# Substitutions in a helical minibinder against a bacterial lyase/aldolase domain protein

A leucine on one of the target's helices stood out at the binding site, a large nonpolar side chain on a surface made mostly of alanines and polar residues. The target was a bacterial aromatic amino acid beta-eliminating lyase/threonine aldolase domain-containing protein, possibly just one domain of it, and the binder was an 87-residue minibinder. All structures and binding outcomes here were computed, and none was measured.

Target sequence: MDNAIDLRSDTVTRPTQAMRQAMASAQVGDDVAGDDPTVNALEARAATLFGKDAALFVPSGTMGNLLAILAQTRPGDEILTHDESHIYYYEGGGYAALAGCSVRFVDDADAPKKGTMTPDALDRAMRGRDLHYPHSTLLTIENTHNRAGGLVWPEATRRALCDRAHQAGLRVHMDGARLWNASVASGVALDQLADGCDSISVCLSKGLGCPVGSLLVADQGTIDIARHKRKMLGGGMRQAGILAAAALHAIDHHIDRLADDHRRAAKLGRQLAAMPMFDFDPEQIETNLVYATLSTKAMDAHGDAFAWQDRVESVGVRCYAESRTTLRFVTHLDLGDDHIAEVPERLHSLLG

Starting binder: MFRSREDDERLDRIDAQLARQIRELRQEMRKLFAQFAKLMKESMKAKDPEERERIRRQQERIVQEMQEVQREMSEIRLARRELRDSR

Folding the sequences together gives this model.
């Protein structure tokens, strides 16, 4: 598949030549000792971008989310989350296995968008103080929300939820793996999107194109605890300034271009929705994620989404089946307009 | 008890002043980030070990300035939280 159009994820991105040069030239030190000037600059930059006191550079978004949980909960606490959140669905049960917490779901039945929550939904999920119940201490939210379709929270909804959570005594953690995309899509500044959240995790190795890393951003006390927990988990790195230089480069050069990924995802969605093997509304696409539901005819003819993933790959297009009915396509830095324009041509041979 | 309209307006003016101070410090941080980025570009071009060492020292000094501004902003954010909590 040397000429494959790889739409599996924005995690498949590779550093650009300019990013590699920045990495190769980076000044470094022992970050465990606080001596890496490039990591230090990145952490200061992130704290400033999100309007928080401090930031912590971590190897992965899963670690960033786990550290936020560890810093803001005690074993036996209850975390409130969406039932399709990345924290619940894809992080190996770390909230339970490593933090000792249970989860309780806040549904989106009355929410304006799938994957979001209203104050009323939060109230329904919360339980009174009672010796039989765990103490609810942390609400997690996700922006964009991956499994909801890469959707961006309406700001009025997010602010109302954050206010209600704080009134109820909860801290709020945002899984902001694609918060950069949310900012570009909505035109809302990063510090505004972060306002009302006690901690935010953002990913550097998705649409920004870094090879490794995420940032946890919060008040100083939370970051101090998270730094210690990072050491306990083996996530402390030495001369990580090489990786931090990639991140500084990406913050300077790769945020605004996410609009190109969103434009390309919208075009791809319209192209796919016009094909008989798909049955979905392309106007619901907001960012770089395209969730394309297979038509009943396509599934009757050739099997479920896992079978269709293989069929699509056989013609040089790579994606992921995210359920028995739905394929996910993701636009990113390594794909240009010509790649997107070619997708329907490759898929045309599968009509039948 | 409740507060008068005049007391609330005074507290609002104090908070607005603190918000302006944060905006000014954020602008200072942007200048420091630009200086650091310029030094990163110079480091990519430097072939002489002495020039690379000079750039490294400059980057470390800029990081120290960033950390000082960051501490100032954190103090102001704390003051704003305490103001809100007192209302």

Two binder helices met the target. On the first, Phe33, Phe36 and Met40 covered a patch that included target Ala41, Ala44, Ala245 and Leu248, while Arg26 formed a salt bridge with target Asp191. The second ran from target Gln27 past Pro37 to Gly51, Lys52 and Asp53. In each round a script altered the template, meaning the best design so far, and the variant was compared with it.

## 1. Met29 to Pro

Changing Met29 to Pro in the binder's first helix sharply reduced predicted binding. The methionine had only grazed target Ala44 and Thr48, yet the variant could not be placed reliably on the target. Proline lacks the backbone NH needed for helical hydrogen bonding, so it probably distorted the helix between binder Arg26 and Phe33.

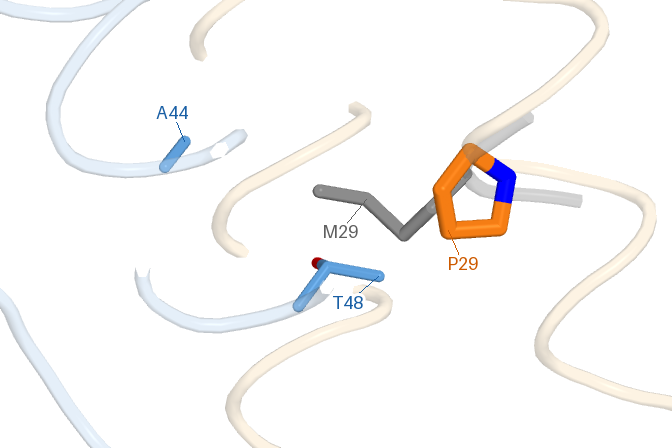
Met29 to Pro, with the old side chain in gray, the new one in orange, and target Ala44 and Thr48 in blue. Dashes in these pictures mark polar contacts in a single prediction; a bond that most other predictions lack is treated as absent in the text.

## 2. Met40 to Ile

The substitution of Met40 to Ile, also in the first helix, came out far behind in the prediction. Methionine had rested against target Ala245 and Leu248, whereas isoleucine hardly reached Leu248. A new hydrogen bond from binder Gln70 to the backbone of target Lys52 did not compensate. The shorter, beta-branched side chain seemed unable to fill this spot, despite being nonpolar.

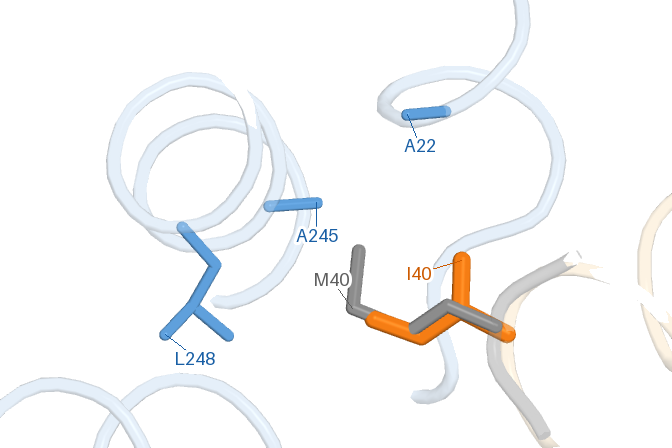
Met40 to Ile beside target Ala22, Ala245 and Leu248.

## 3. Met40 to Phe, Met44 to Ser, Met66 to Val

Together, Met40 to Phe, Met44 to Ser and Met66 to Val gave a much poorer predicted binder. In the template, Met40 lay against target Ala245 and Leu248, Met44 against target Gln21, Ala22 and Ser25, and second-helix Met66 against target Ala41 and Ala44. No dependable complex emerged. A rigid ring and two shorter side chains may have fitted poorly where flexible methionines had been, but their effects could not be separated.

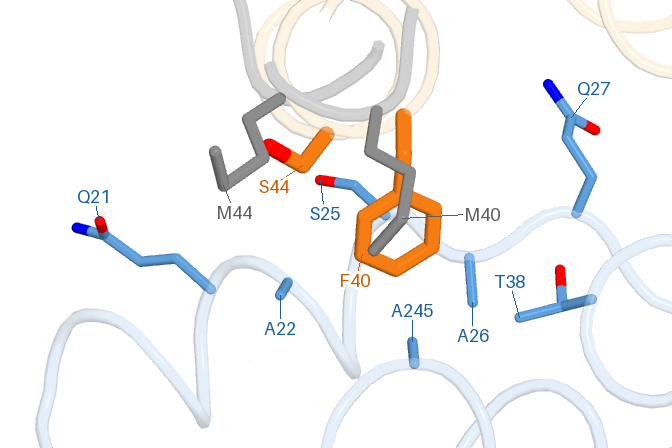
Met40 to Phe and Met44 to Ser, overlaid on the template's pose near target Gln21, Ala22, Ser25 and Ala245.

## 4. Met44 to Lys, Glu60 to Tyr, Arg77 to Lys

With Met44 to Lys, Glu60 to Tyr and Arg77 to Lys, computed binding went down steeply. Met44 had covered target Gln21, Ala22 and Ser25. On the binder's second helix, Glu60 had brushed target Pro37, and Arg77 had hydrogen bonded to the backbone of target Gly51 and Lys52. The variant's placement was uncertain, leaving no new contacts to explain the result.

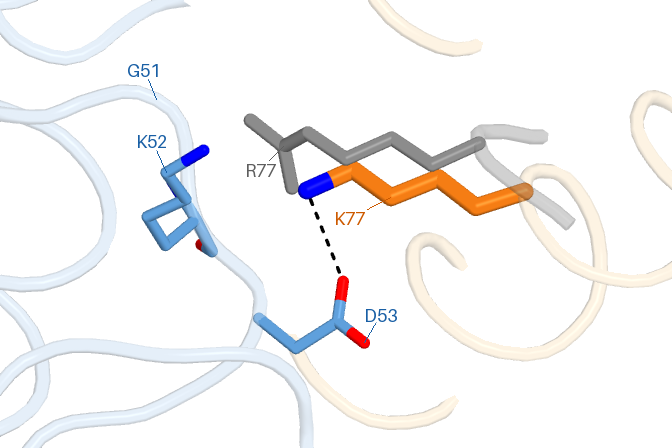
Arg77 to Lys with target Gly51, Lys52 and Asp53.

## 5. Glu60 to Asn, Gln67 to Glu, Arg77 to Ala

The modelled interaction got much weaker with Glu60 to Asn, Gln67 to Glu and Arg77 to Ala, all in the second helix. Asn60 kept a marginal contact with target Pro37, Glu67 lost one with target Asn40, and Ala77 no longer reached the target loop at Gly51 and Lys52. Binder Arg26 also lost its hydrogen bond to the backbone of target Thr48, and binder Met40 left target Leu248, suggesting that the whole binder had shifted.

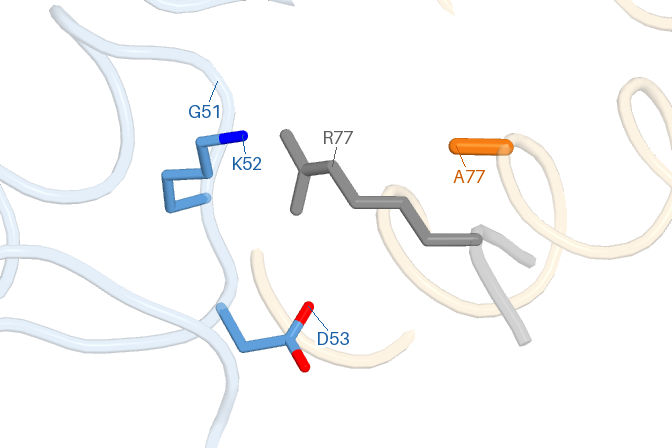
Arg77 to Ala with target Gly51, Lys52 and Asp53.

## 6. Arg56 to Tyr

Changing Arg56 to Tyr in the second helix improved predicted binding, and this variant became the template. Arginine had simply leaned on target Gln27. Tyrosine lay against target Ala26 and Gln27, hydrogen bonded to the backbone of target Ser25, and made a backbone hydrogen bond to Gln27. A flat ring with a hydroxyl tip plausibly suited this junction of helix and loop, where it could cover surface and satisfy exposed backbone.

Binder Ser43 and Glu60 gained hydrogen bonds to target Ser25 and Gln27, respectively. The gain came despite lost hydrogen bonds from binder Arg52, Ser74 and Arg77 to target Gln27, Asp53 and Lys52, in that order.

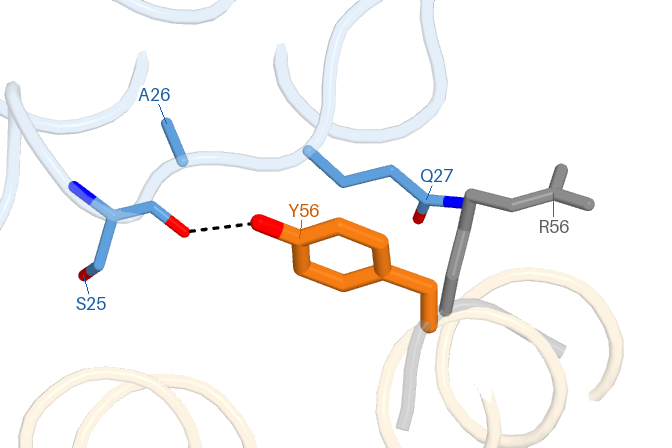
Arg56 to Tyr beside target Ser25, Ala26 and Gln27.

## 7. Arg77 to Asn

Arg77 to Asn left predicted binding essentially unchanged, and the template stayed. By now the arginine only skimmed target Gly51, Lys52 and Asp53. Asparagine formed a hydrogen bond with Asp53, while binder Glu60 lost its packing against target Pro37. These small changes may have cancelled.

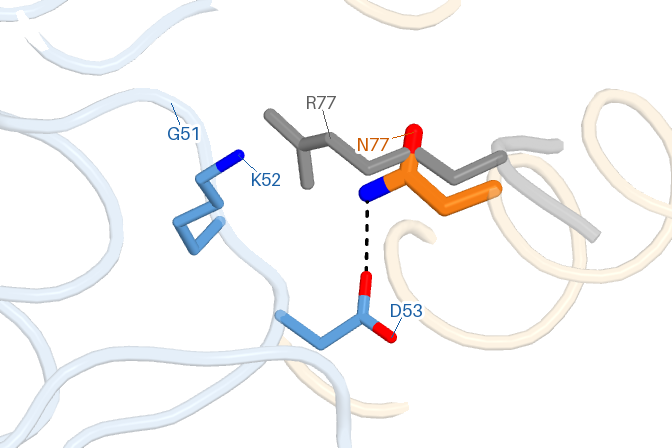
Arg77 to Asn with target Gly51, Lys52 and Asp53.

## 8. Gln67 to Arg

Gln67 to Arg made a poorer predicted binder. Glutamine had lightly touched target Asn40, and arginine only grazed target Gly34 and Asn40. Elsewhere, binder Phe36 and Tyr56 gained contact with target Pro37, and binder Arg52 regained its backbone bond to target Gln27. However, binder Ser43 and Tyr56 each lost a hydrogen bond to target Ser25, and binder Met44 left target Ala22. That loosening may have outweighed the additions.

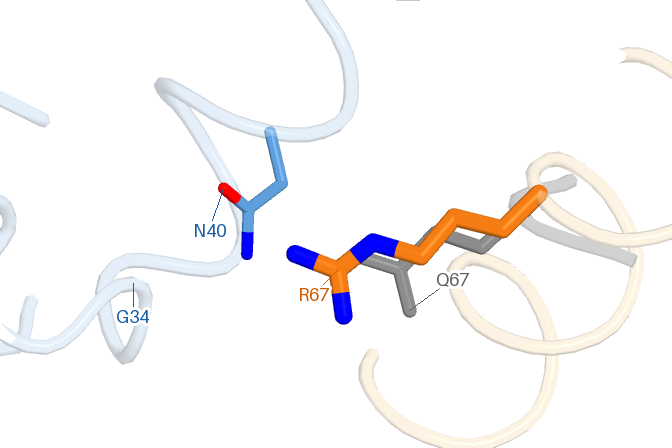
Gln67 to Arg near target Gly34 and Asn40.

## 9. Met44 to Asp, Gln59 to Leu, Ser74 to Arg

Combining Met44 to Asp, Gln59 to Leu and Ser74 to Arg sent computed binding far down. Locally, each looked productive: Asp44 hydrogen bonded to target Gln21 and Ser25, Leu59 settled against target Gln27, and Arg74 formed a salt bridge with target Asp53. But binder Phe36 moved from target Leu248 to Pro37, and binder Met40 from target Ala245 and Leu248 to Ala26. The new peripheral contacts apparently could not repay the loss of central nonpolar packing.

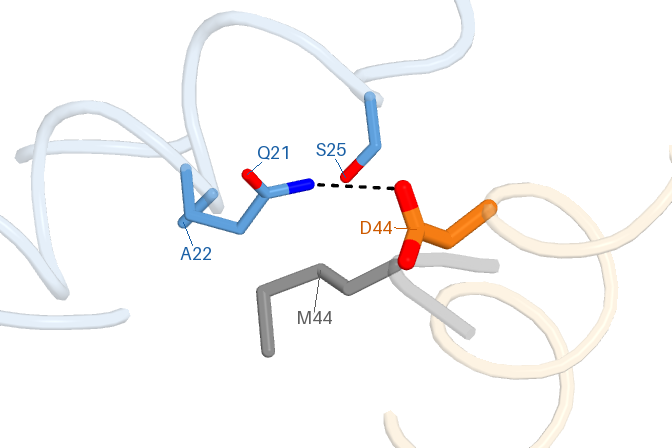
Met44 to Asp beside target Gln21, Ala22 and Ser25.

## 10. Ala37 to Ser, Met44 to Glu, Glu53 to Ala

The variant with Ala37 to Ser, Met44 to Glu and Glu53 to Ala came out ahead in the prediction, and all three joined Tyr56 in the template. On the first helix, Ser37 hydrogen bonded to target Asp252, which alanine had scarcely reached. Glu44 kept methionine's contacts with target Gln21 and Ala22, though not Ser25. Binder position 53 had no stable contact before or after, and binder Arg77 recovered its bond to the backbone of target Lys52.

The serine's hydrogen bond was a plausible contributor, and glutamate's extra methylene may have fitted better than aspartate had. No variant isolated any of the three.

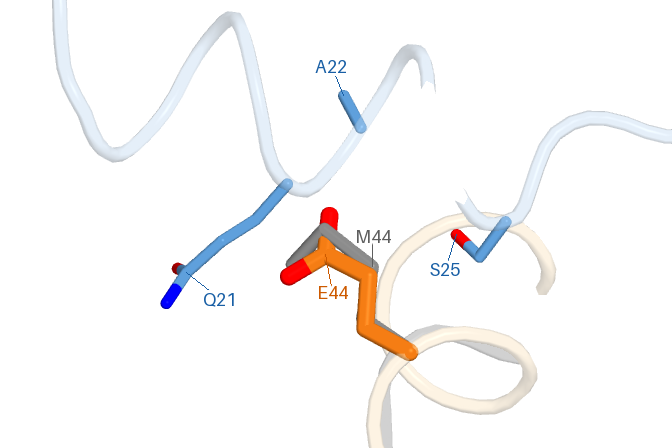
Met44 to Glu beside target Gln21, Ala22 and Ser25.

## 11. Ile22 to Lys

Computed binding held about level after Ile22 to Lys, which was not kept. Neither side chain at this first-helix position made lasting contact with the target, consistent with the neutral result. Binder Arg26 lost some packing against target Thr48 and Asp191 at no evident cost.

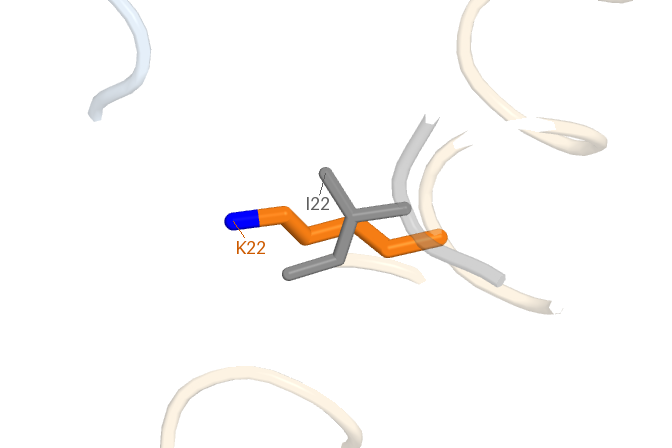
Ile22 to Lys, with no target residue near enough to be drawn.

## 12. Gln70 to Met

With Gln70 to Met in the second helix, the modelled interaction was about as strong as before, and the template was retained. Glutamine's hydrogen bond to the backbone of target Asp53 gave way to nonpolar contact with target Ala44, apparently an even trade.

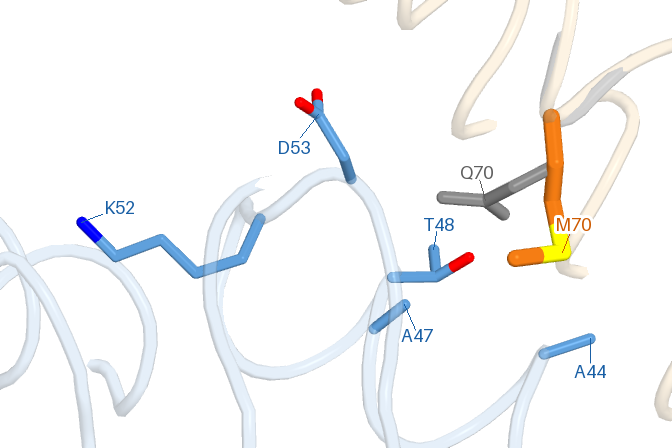
Gln70 to Met among target Ala44, Ala47, Thr48, Lys52 and Asp53.

## 13. Arg52 to Trp

Arg52 to Trp, in the second helix, reduced predicted binding. The arginine had no persistent contact in this template, whereas tryptophan lay against target Ser25 and Gln27 and made a backbone hydrogen bond to Gln27. Binder Phe36 also gained contact with target Pro37 and Thr38. Yet binder Ser43 traded its hydrogen bonds with target Ser25 for simple packing, and binder Glu44 left target Ala22. The bulky indole may have disturbed a polar arrangement worth more than the surface it added.

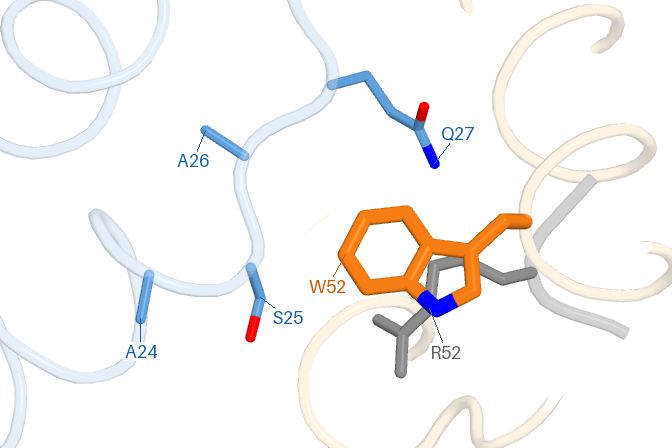
Arg52 to Trp near target Ala24, Ser25, Ala26 and Gln27.

## 14. Phe33 to Trp, Arg52 to Asn, Arg77 to Tyr

Phe33 to Trp, Arg52 to Asn and Arg77 to Tyr together came out behind in the prediction. Phenylalanine had covered target Ala44, Arg45 and Thr48. Tryptophan kept only Arg45 and reached target Leu248 and Asp252, hydrogen bonding to the latter. Binder Phe36 and Ser37 lost those same partners, as though the larger ring had displaced them.

Asn52 bonded to target Gln27, but Tyr77 rested on target Gly51 and Lys52 without arginine's hydrogen bonds, and binder Ser43 lost its bond to the backbone of target Ser25. Any of these changes could have contributed.

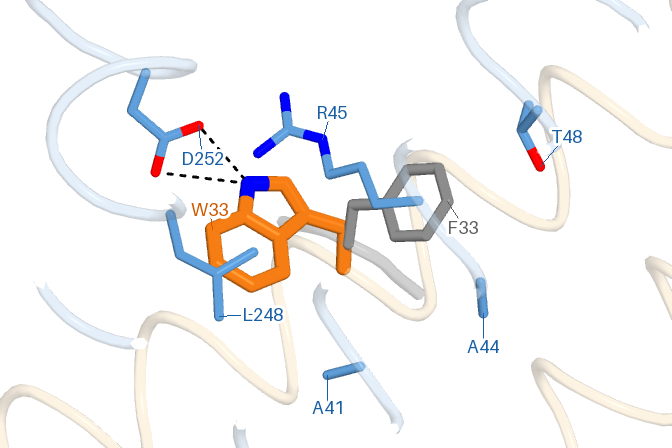
Phe33 to Trp among target Ala44, Arg45, Thr48, Leu248 and Asp252.

## 15. Met40 to Phe, Glu44 to Phe, Met66 to Tyr

Introducing Met40 to Phe, Glu44 to Phe and Met66 to Tyr produced a far poorer predicted binder. The original side chains had each lain against target alanines, including Ala245, Ala22 and Ala41, respectively. The variant found no convincing binding position. Three rigid rings may have been too bulky for this close approach, although none could be blamed alone.

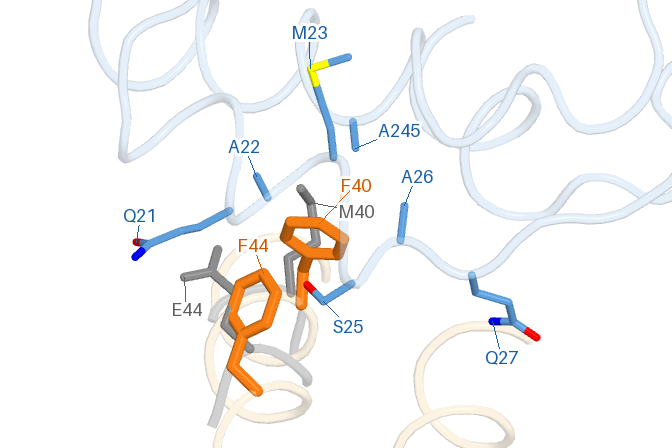
Met40 to Phe and Glu44 to Phe, overlaid on the template's pose near target Gln21, Ala22, Ser25 and Ala245.

## 16. Ser43 to Asp, Glu44 to Ile, Val63 to Ile

After Ser43 to Asp, Glu44 to Ile and Val63 to Ile, predicted binding was greatly reduced. Ser43 had hydrogen bonded to target Ser25, Glu44 had touched target Gln21 and Ala22, and Val63 had sat against target Pro37 and Asn40. Charged aspartate cannot replace serine as a hydrogen bond donor, which offered one possible cause, but the modelled complex was too uncertain to check it.

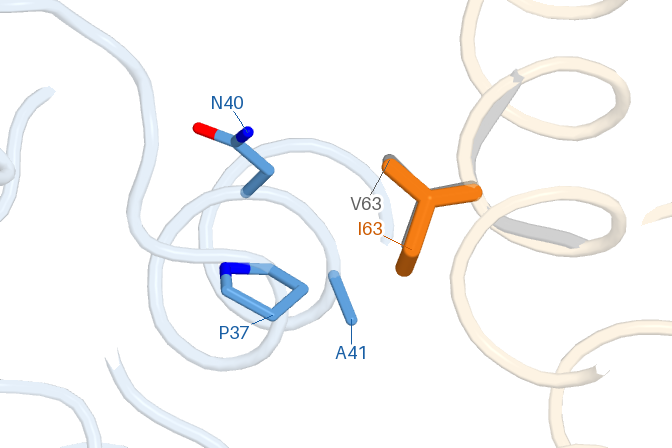
Val63 to Ile with target Pro37, Asn40 and Ala41.

## 17. Phe36 to Asp

Phe36 to Asp made the modelled interaction much weaker. The ring had covered target Ala41 and Leu248, and without it the binder had no well-defined placement. Aspartate probably both removed that packing and put a charge against a nonpolar surface.

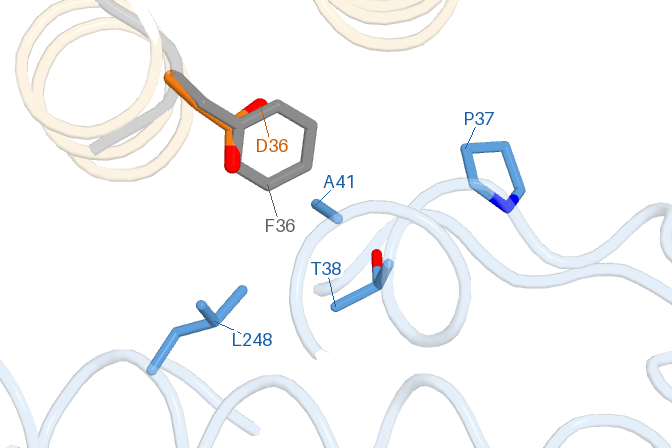
Phe36 to Asp, overlaid on the template's pose near target Pro37, Thr38, Ala41 and Leu248.

## The final design and what the predictions favored

The best design was the template from round 10, carrying Ala37 to Ser, Met44 to Glu, Glu53 to Ala and Arg56 to Tyr. It was a better predicted binder than the start, and its interface was modelled with confidence.

Final binder: MFRSREDDERLDRIDAQLARQIRELRQEMRKLFAQFSKLMKESEKAKDPEERARIYRQQERIVQEMQEVQREMSEIRLARRELRDSR

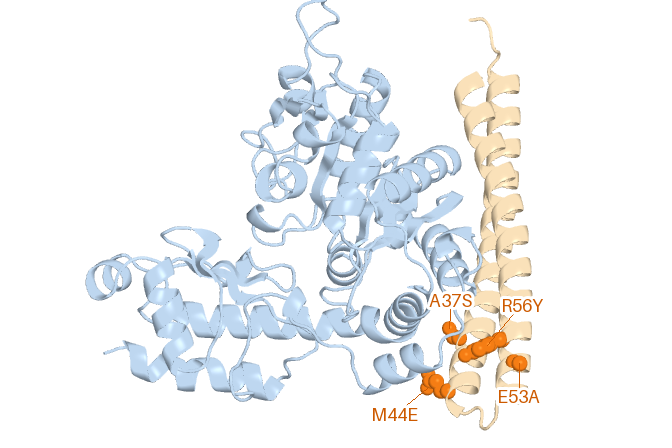
The final complex, with the target in pale blue, the binder in pale orange and the side chains that differ from the start as orange spheres.

The predictions favored a nonpolar center on the binder's first helix: Phe33 over target Ala44, Arg45 and Thr48, Phe36 over target Ala41 and Leu248, and a long, flexible Met40 reaching target Ala245 and Leu248. Binder Val63 and Met66 added packing from the second helix.

Around that center they favored well-placed polar groups. Tyr56, against target Ser25 to Gln27, was the only substitution that improved predicted binding alone. The best design also had small hydroxyl side chains at Ser43 and Ser37, facing target Ser25 and Asp252, and salt bridges from Arg26 and Arg81 to target Asp191 and Asp53, though none of these was tested alone. Binder positions 22, 70 and 77 each tolerated the single substitution tried there.

The predictions disfavored proline within the first helix, aspartate in place of Phe36, isoleucine in place of Met40, and the combinations that put larger rings in the center. Added contacts did not improve computed binding when they came with lost packing on target Leu248 or lost hydrogen bonds to target Ser25.